Interface variants of a nanobody against Sphingomonadales acylphosphatase

The target is acylphosphatase from Sphingomonadales: MARRSRPGGPTARHLIIHGRVQGVFFRDWTVDTAASLGVSGWVRNLPDGTVEAHLEGELHNVDRMIAALHDGPPRAQVERIEQRDIAAERLSGFKRC

The starting nanobody, numbered sequentially along the chain rather than by an antibody scheme, is: QWQLVESGGGLVQAGGSLRLSCTASGFKVSTHSSGWYRQTAGNEREWVAFITKKGKRLYADSVEGRFTISRDNAKNTVYLQMNSLKPEDTAVYYCAALRRRPGTGGASFYWGQGTPVTVSS

Predicted starting complex, target first:
Amino acid sequence: MARRSRPGGPTARHLIIHGRVQGVFFRDWTVDTAASLGVSGWVRNLPDGTVEAHLEGELHNVDRMIAALHDGPPRAQVERIEQRDIAAERLSGFKRC
Amino acid sequence: QWQLVESGGGLVQAGGSLRLSCTASGFKVSTHSSGWYRQTAGNEREWVAFITKKGKRLYADSVEGRFTISRDNAKNTVYLQMNSLKPEDTAVYYCAALRRRPGTGGASFYWGQGTPVTVSS
Repeated sequence: MARRSRPGGPTARHLIIHGRVQGVFFRDWTVDTAASLGVSGWVRNLPDGTVEAHLEGELHNVDRMIAALHDGPPRAQVERIEQRDIAAERLSGFKRC
Repeated sequence: QWQLVESGGGLVQAGGSLRLSCTASGFKVSTHSSGWYRQTAGNEREWVAFITKKGKRLYADSVEGRFTISRDNAKNTVYLQMNSLKPEDTAVYYCAALRRRPGTGGASFYWGQGTPVTVSS
């Protein structure tokens, strides 16, 4: 998995999360976990049953957040996460959309 | 109370192999995701490999094809097999596990103490 950013600059990733990820408190869990890991961004449900997220922060915090998202809350079953690097938007906090 | 104890680090020549072990207590490795991170002086910890509670294995690009993460549920231990080692793999290697907060309040990482690995040219 390629991870490239300038040292000391924020990293941003766009994710599509597949599996049993809606109706299981996934978005709220994501907000709380991002806060504990120092990651900014947002999370929302998509009409096709997936969860979309934007993660932004220090590279290793974003990597830890993605690792945590593979678990999710107890009732979630994450099957795969598509990710791509994106430009940082200088977001603050992490919100549910 | 959780504990993670790493072992198996040491000095090895480039091209060689090492197997790191991380023995857990206070929780079962079969029910919590865990992984390996590494750190060089003056830098932040870099992700190396991760195994989810369901057994999916994930690797950083720099180690994919050379390192293998696995776990032995009976021994409550997570392993990192490191083959084809390079001098840039020199670091202190840390085991980490995902610890859930009470209720549905998200998760954080719990860390071991680290085991140093030196790869000489």

All structures and binding outcomes described here are computed predictions, and none has been checked by experiment.

The first step makes the swap S33R in CDR1, where the binder's Ser33 forms a hydrogen bond with Asp71 on a target helix. The variant is predicted to bind much more weakly, and no reliable bound arrangement emerges. Although arginine could in principle pair with aspartate, it is probably too long for the space that serine occupies.

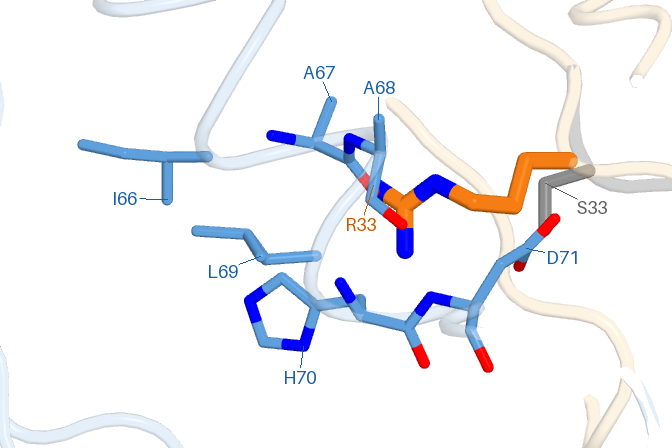
S33R laid onto the parent's pose near target Ala67, His70 and Asp71, with the old side chain in gray, the new one in orange and target residues in blue. In every panel, a dashed line is a polar contact in that particular model; the text goes by what most predictions agree on, which may be fewer bonds.

Step 2 tries S33F, again replacing the serine that bonds to target Asp71. It comes out far behind in the prediction, with the binder's placement uncertain. Phenylalanine has no hydroxyl to offer, and its bulk, shared with arginine, suggests that size is limiting here.

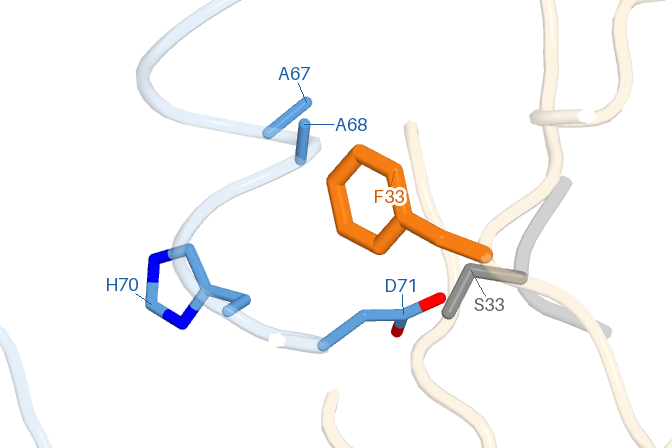
S33F on the parent's pose, beside target Ala67, Ala68, His70 and Asp71.

Step 3 combines L58I+Y59N+G106S. In CDR2, Leu58 rests against target His70 and Tyr59 grazes target Met1, while Gly106 in CDR3 brushes target Trp29, Asp32 and Thr33. The modelled interaction gets much weaker. No dependable contacts can be read from it. Isoleucine branches closer to the backbone than leucine and may fit the histidine poorly, but any of the swaps could be responsible.

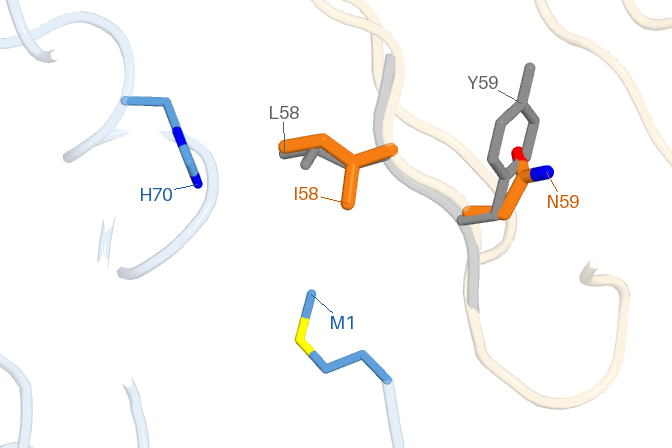
L58I and Y59N on the parent's pose, with target Met1 and His70.

Step 4 alters a stretch of CDR3 with G105S+G106A+A107S. Gly105 lightly touches target Asp32, Gly106 skims the same helix, and the Ala107 backbone hydrogen-bonds to target Thr33 and Ser36. Together the swaps are predicted to diminish binding sharply, leaving the complex poorly defined. Enlarging consecutive small residues may disturb the loop's approach to the helix, though their separate effects are unknown.

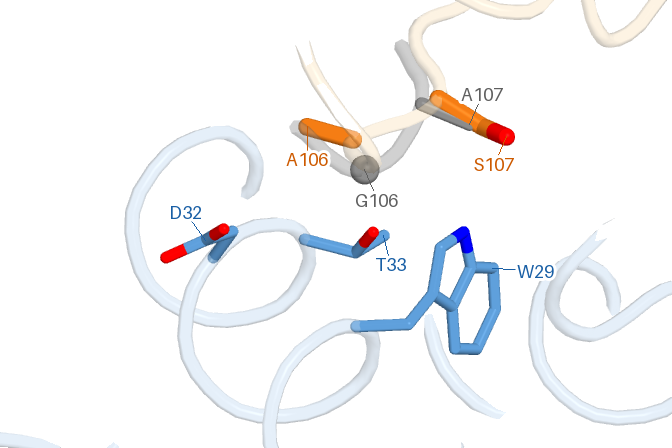
A107S and G106A beside target Trp29, Asp32 and Thr33.

In step 5, K54Y+L58N+R101F replaces Lys54, which lies against target Gln77, Leu58, which meets target His70, and Arg101, which just reaches target Asp32 and Ser36. The prediction puts this variant far behind the parent sequence and gives it no clear docking position. Losing the leucine's nonpolar contact is a plausible cause, as in step 3, but the added rings could also interfere.

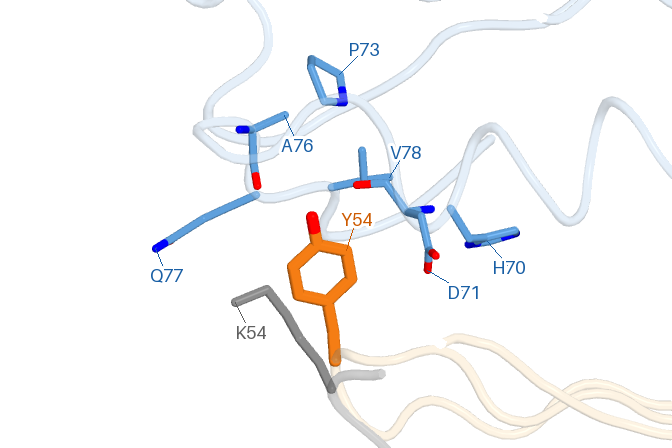
K54Y on the parent's pose, near target Ala76, Gln77 and Val78.

Step 6 introduces S33L+K53R+T104I. Binder Ser33 bonds to target Asp71, Lys53 in CDR2 grazes that same aspartate, and Thr104 in CDR3 brushes target Trp29 and Asp32. Much weaker binding is predicted, without a trustworthy structure for the complex. The result fits crowding at position 33, although this step does not isolate it.

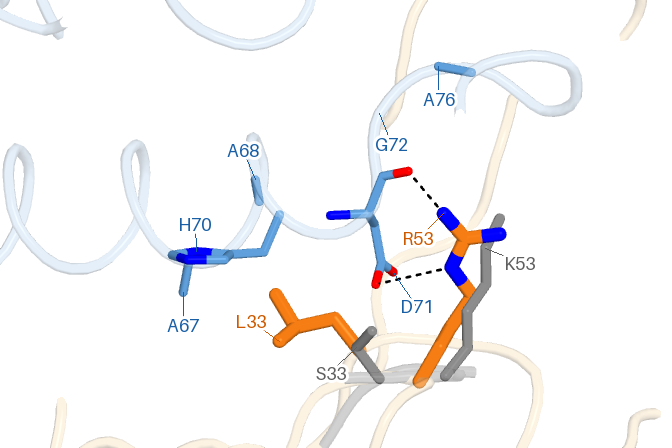
K53R and S33L around target Ala67, His70, Asp71 and Ala76.

Step 7 makes R101S+A107Q+F109V in CDR3. Arg101 has only glancing contact with target Asp32 and Ser36, the Ala107 backbone bonds to target Thr33 and Ser36, and Phe109 leans on target Arg64. The modelled interaction weakens greatly, and the binder has no settled position. Glutamine may crowd the backbone bonds, or valine may be too short to replace the ring. The starting nanobody remains the parent sequence.

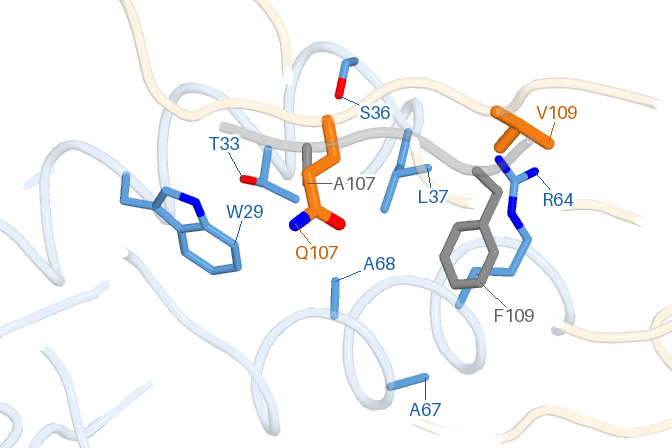
A107Q and F109V with target Thr33, Ser36, Leu37 and Arg64.

Step 8 applies K53R alone, at the lysine that grazes target Asp71. This swap is predicted to boost binding greatly and enters the parent sequence. Arg53 lies against Asp71, forms a salt bridge with it, and hydrogen-bonds to the target backbone at Asp71 and Ala76. Binder Arg100 also gains a salt bridge to Asp71. Arginine's broad guanidinium group can engage several acceptors at once, which probably explains its advantage over lysine. The loss in step 6 thus more likely arises from S33L or T104I.

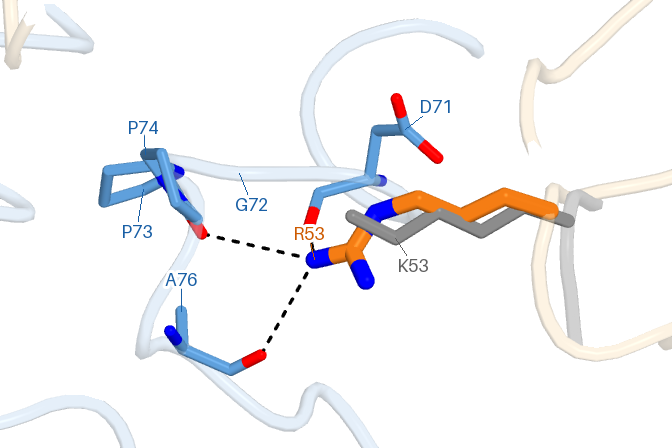
K53R beside target Asp71, Gly72, Pro73, Pro74 and Ala76.

Step 9 tests G106A, at the glycine that skims target Trp29, Asp32 and Thr33. The variant comes out ahead in the prediction and becomes the parent sequence. Ala106 now sits against target Asp32 and Thr33. Binder Arg100 gains contact with target Pro74, and binder Thr104 trades target Phe25 for Asp32. The added methyl group likely fills a small gap and may also steady the loop.

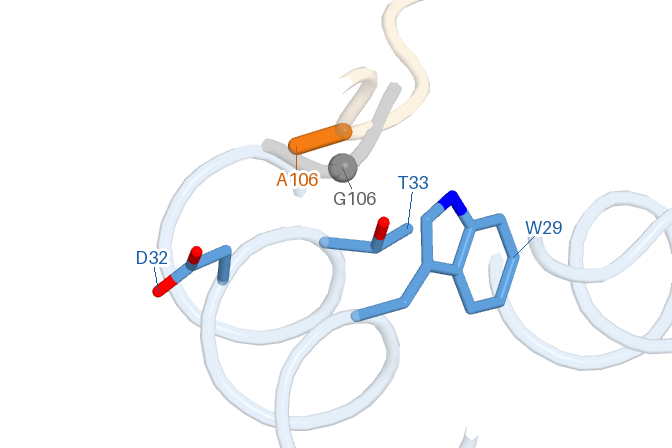
G106A beside target Trp29, Asp32 and Thr33.

Step 10 makes R100F+R101Q+S108Y in CDR3. Arg100 has a salt bridge to target Asp71, bonds to the backbone of target Gly72 and lies along target Pro73 and Pro74, whereas Arg101 and Ser108 only brush target Ser36. The variant is predicted to bind more weakly. Phe100 scarcely reaches Asp71, Gln101 has no lasting contact, and Tyr108 grazes target Ser36 and Leu37. Binder Arg53 also loses its bond to the Asp71 backbone, and Thr104 its packing against target Asp32. Removing Arg100 is the likeliest cause, though it is not tested alone.

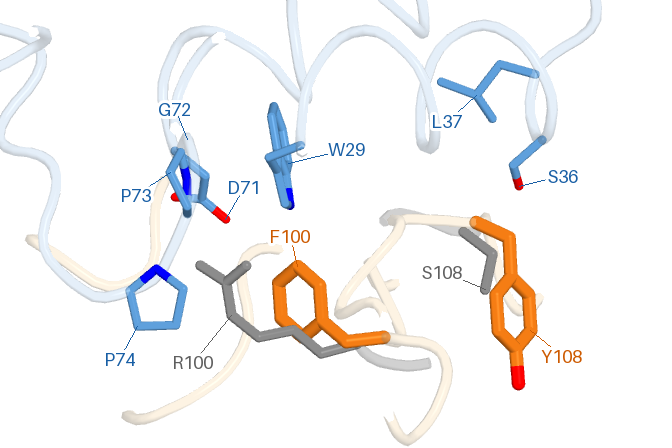
R100F and S108Y with target Ser36, Leu37, Asp71 and Pro73.

Step 11 is L98M, at a CDR3 leucine nestled against target Ala68 and Asp71. The modelled interaction gets weaker. Met98 keeps the same partners, but binder Arg53 loses its bond to the Asp71 backbone. In the framework, Tyr37 and Arg45 take over from Glu44 against target His60, and Trp47 reaches target Asp63. The longer, more flexible methionine may shift how the binder sits.

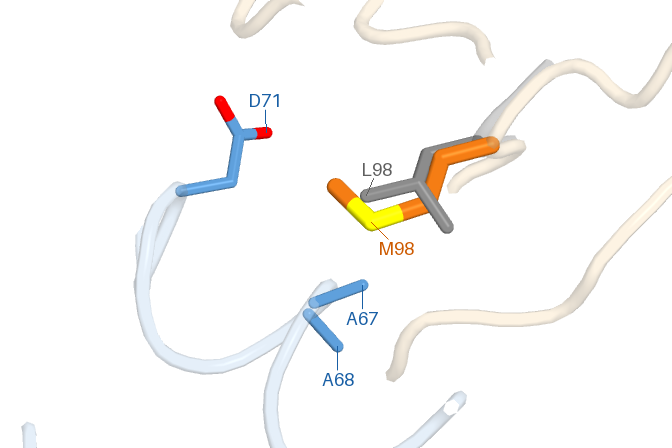
L98M beside target Ala67, Ala68 and Asp71.

Step 12 combines S33R+F50Q+F109D. Binder Ser33 bonds to target Asp71, Phe50 in CDR2 covers target Ala67, and Phe109 now contacts target Leu37 as well as Arg64. The combination falls far behind in the prediction and cannot be placed reliably. S33R is already unfavorable alone in step 1, and exchanging aromatic rings for polar groups may add to the loss.

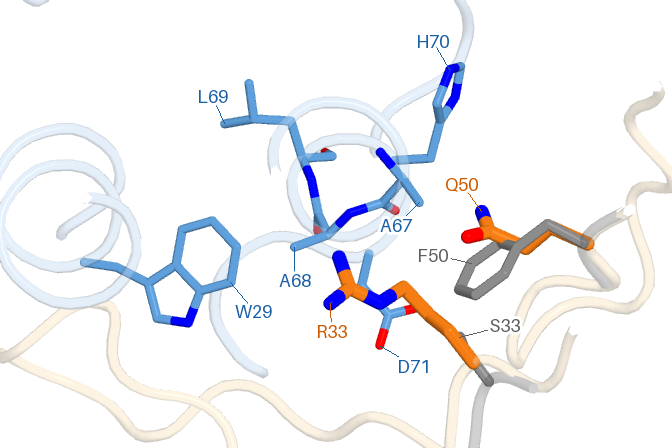
S33R and F50Q on the parent's pose, near target Ala67, His70 and Asp71.

In step 13, R53Y+R100G+F109L replaces the binder arginines that engage target Asp71 and the loop after it, along with the ring against target Leu37 and Arg64. These swaps are predicted to diminish binding severely, and no convincing complex forms. Loss of the positive charges around Asp71 is a likely reason, with the contribution of F109L unresolved.

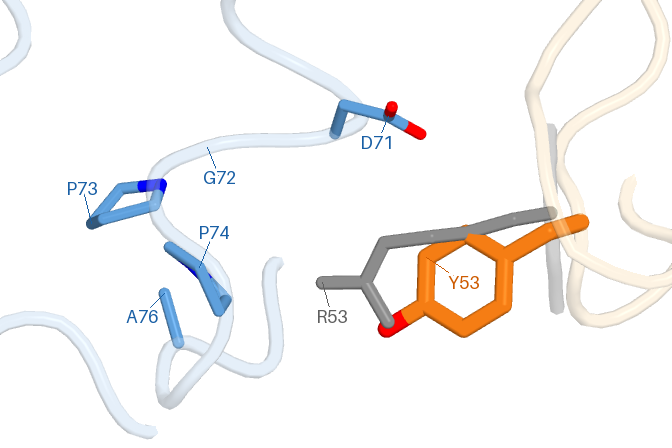
R53Y on the parent's pose, beside target Asp71, Pro73, Pro74 and Ala76.

Step 14 reverses a charge in CDR2 with K54D. In the current parent sequence, Lys54 has no persistent contact with the target. Predicted binding is essentially unchanged, and the swap is not kept. Asp54 likewise finds no partner, which probably explains the indifference to charge.

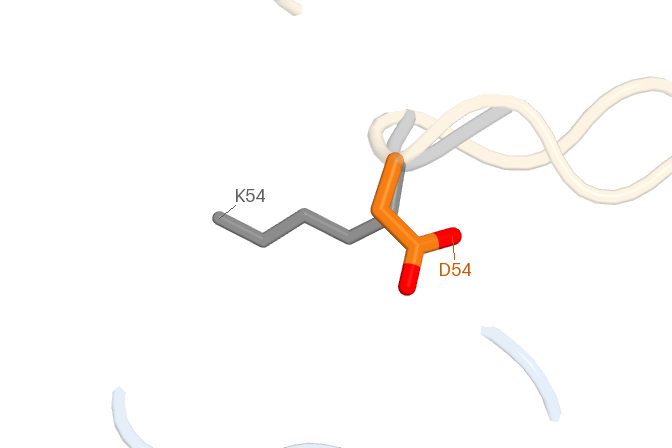
K54D, with no target residue close enough to be drawn.

Step 15 makes S34M+K54D+R57I, at CDR1 and CDR2 positions that all lack stable target contacts. The variant is predicted to bind more tightly, and all three swaps pass into the parent sequence. Met34 and Ile57 stay off the target, and Asp54 only grazes target Val78. Binder Ser33 gains packing against target Asp71, while binder Lys56 moves its hydrogen bond from the backbone of target Glu79 to that of Val78. The swapped residues' own contacts do not explain the gain. Since K54D alone is neutral, S34M or R57I may act indirectly on loop shape, perhaps together with it.

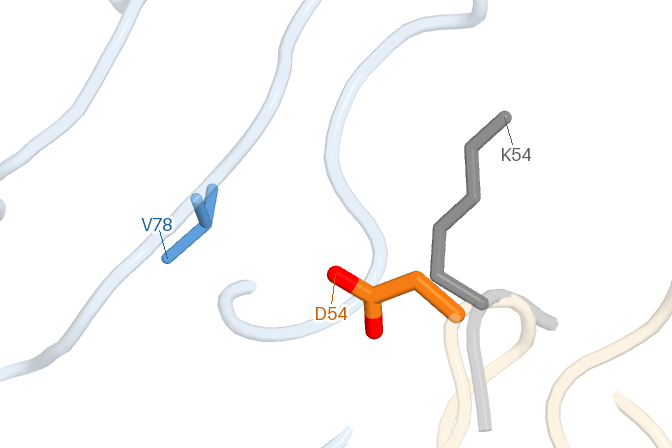
K54D beside target Val78.

Step 16 tries T104Q, at a CDR3 threonine that now both hydrogen-bonds to and rests on target Asp32. The modelled interaction becomes much weaker. Gln104 lies against target Phe25 instead, binder Ala106 loses its packing with target Thr33, and binder Arg53 loses its bond to the backbone of target Ala76. Glutamine appears too long to reproduce the threonine's close bond.

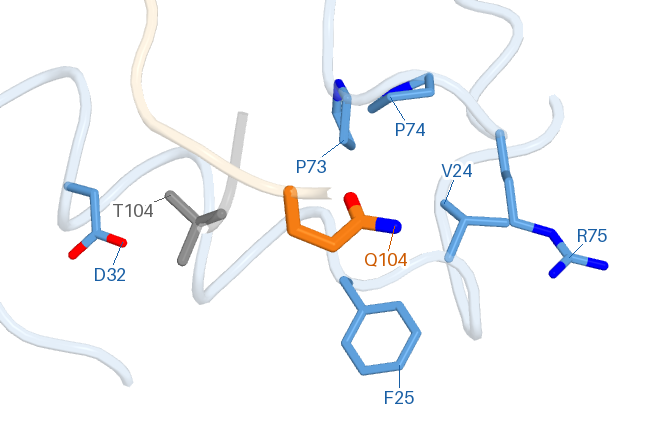
T104Q among target Phe25, Asp32, Pro73 and Pro74.

Step 17 makes L58F, at the CDR2 leucine against target His70. It comes out far behind in the prediction, with no well-defined binding geometry. The ring may be too large for this site. Together with the isoleucine and asparagine variants, which carry other swaps too, this suggests a need for leucine's particular shape.

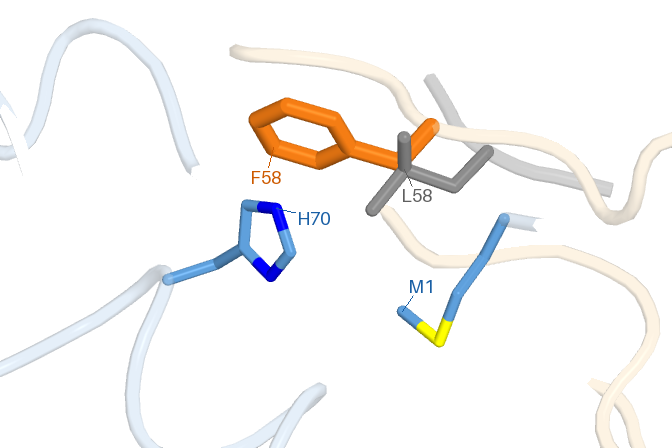
L58F on the parent's pose, with target Met1 and His70.

The best design overall carries S34M+K53R+K54D+R57I+G106A and is predicted to bind far more tightly than the starting nanobody, with a confidently modelled interface. Its sequence is: QWQLVESGGGLVQAGGSLRLSCTASGFKVSTHSMGWYRQTAGNEREWVAFITRDGKILYADSVEGRFTISRDNAKNTVYLQMNSLKPEDTAVYYCAALRRRPGTGAASFYWGQGTPVTVSS

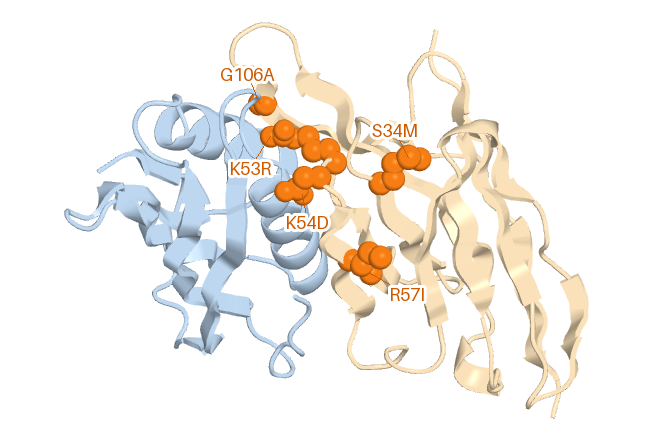
The whole final complex, with the target in pale blue, the binder in pale orange and side chains that differ from the start as orange spheres.

The predictions favor a binder that surrounds target Asp71 with complementary polar groups: a small serine at position 33, and arginines at 53 and 100 that pair with its charge and bond to the backbone of the following loop. Along the target helix spanning Trp29 to Ser36, they favor compact CDR3 residues. Binder Thr104 bonds to target Asp32, Ala106 supplies a methyl group for packing, and Gly105 and Ala107 bond through their backbones.

Closely fitted nonpolar side chains complete the modelled interface, with binder Phe50 on target Ala67, Leu58 on target His70, Leu98 on target Ala68 and Asp71, and Phe109 on target Leu37 and Arg64. Framework Tyr37 and Trp111 also meet Arg64, although no swap tests them. Binder Met34, Asp54 and Ile57 are favored as a group despite having little direct contact.

The predictions argue against bulky residues at binder position 33, phenylalanine at 58, methionine at 98 and glutamine at 104, and against combinations that remove Arg53, Arg100 or the rings at 50 and 109. Where a single swap is predicted to boost binding, it is a modest change that turns a glancing contact into a close one.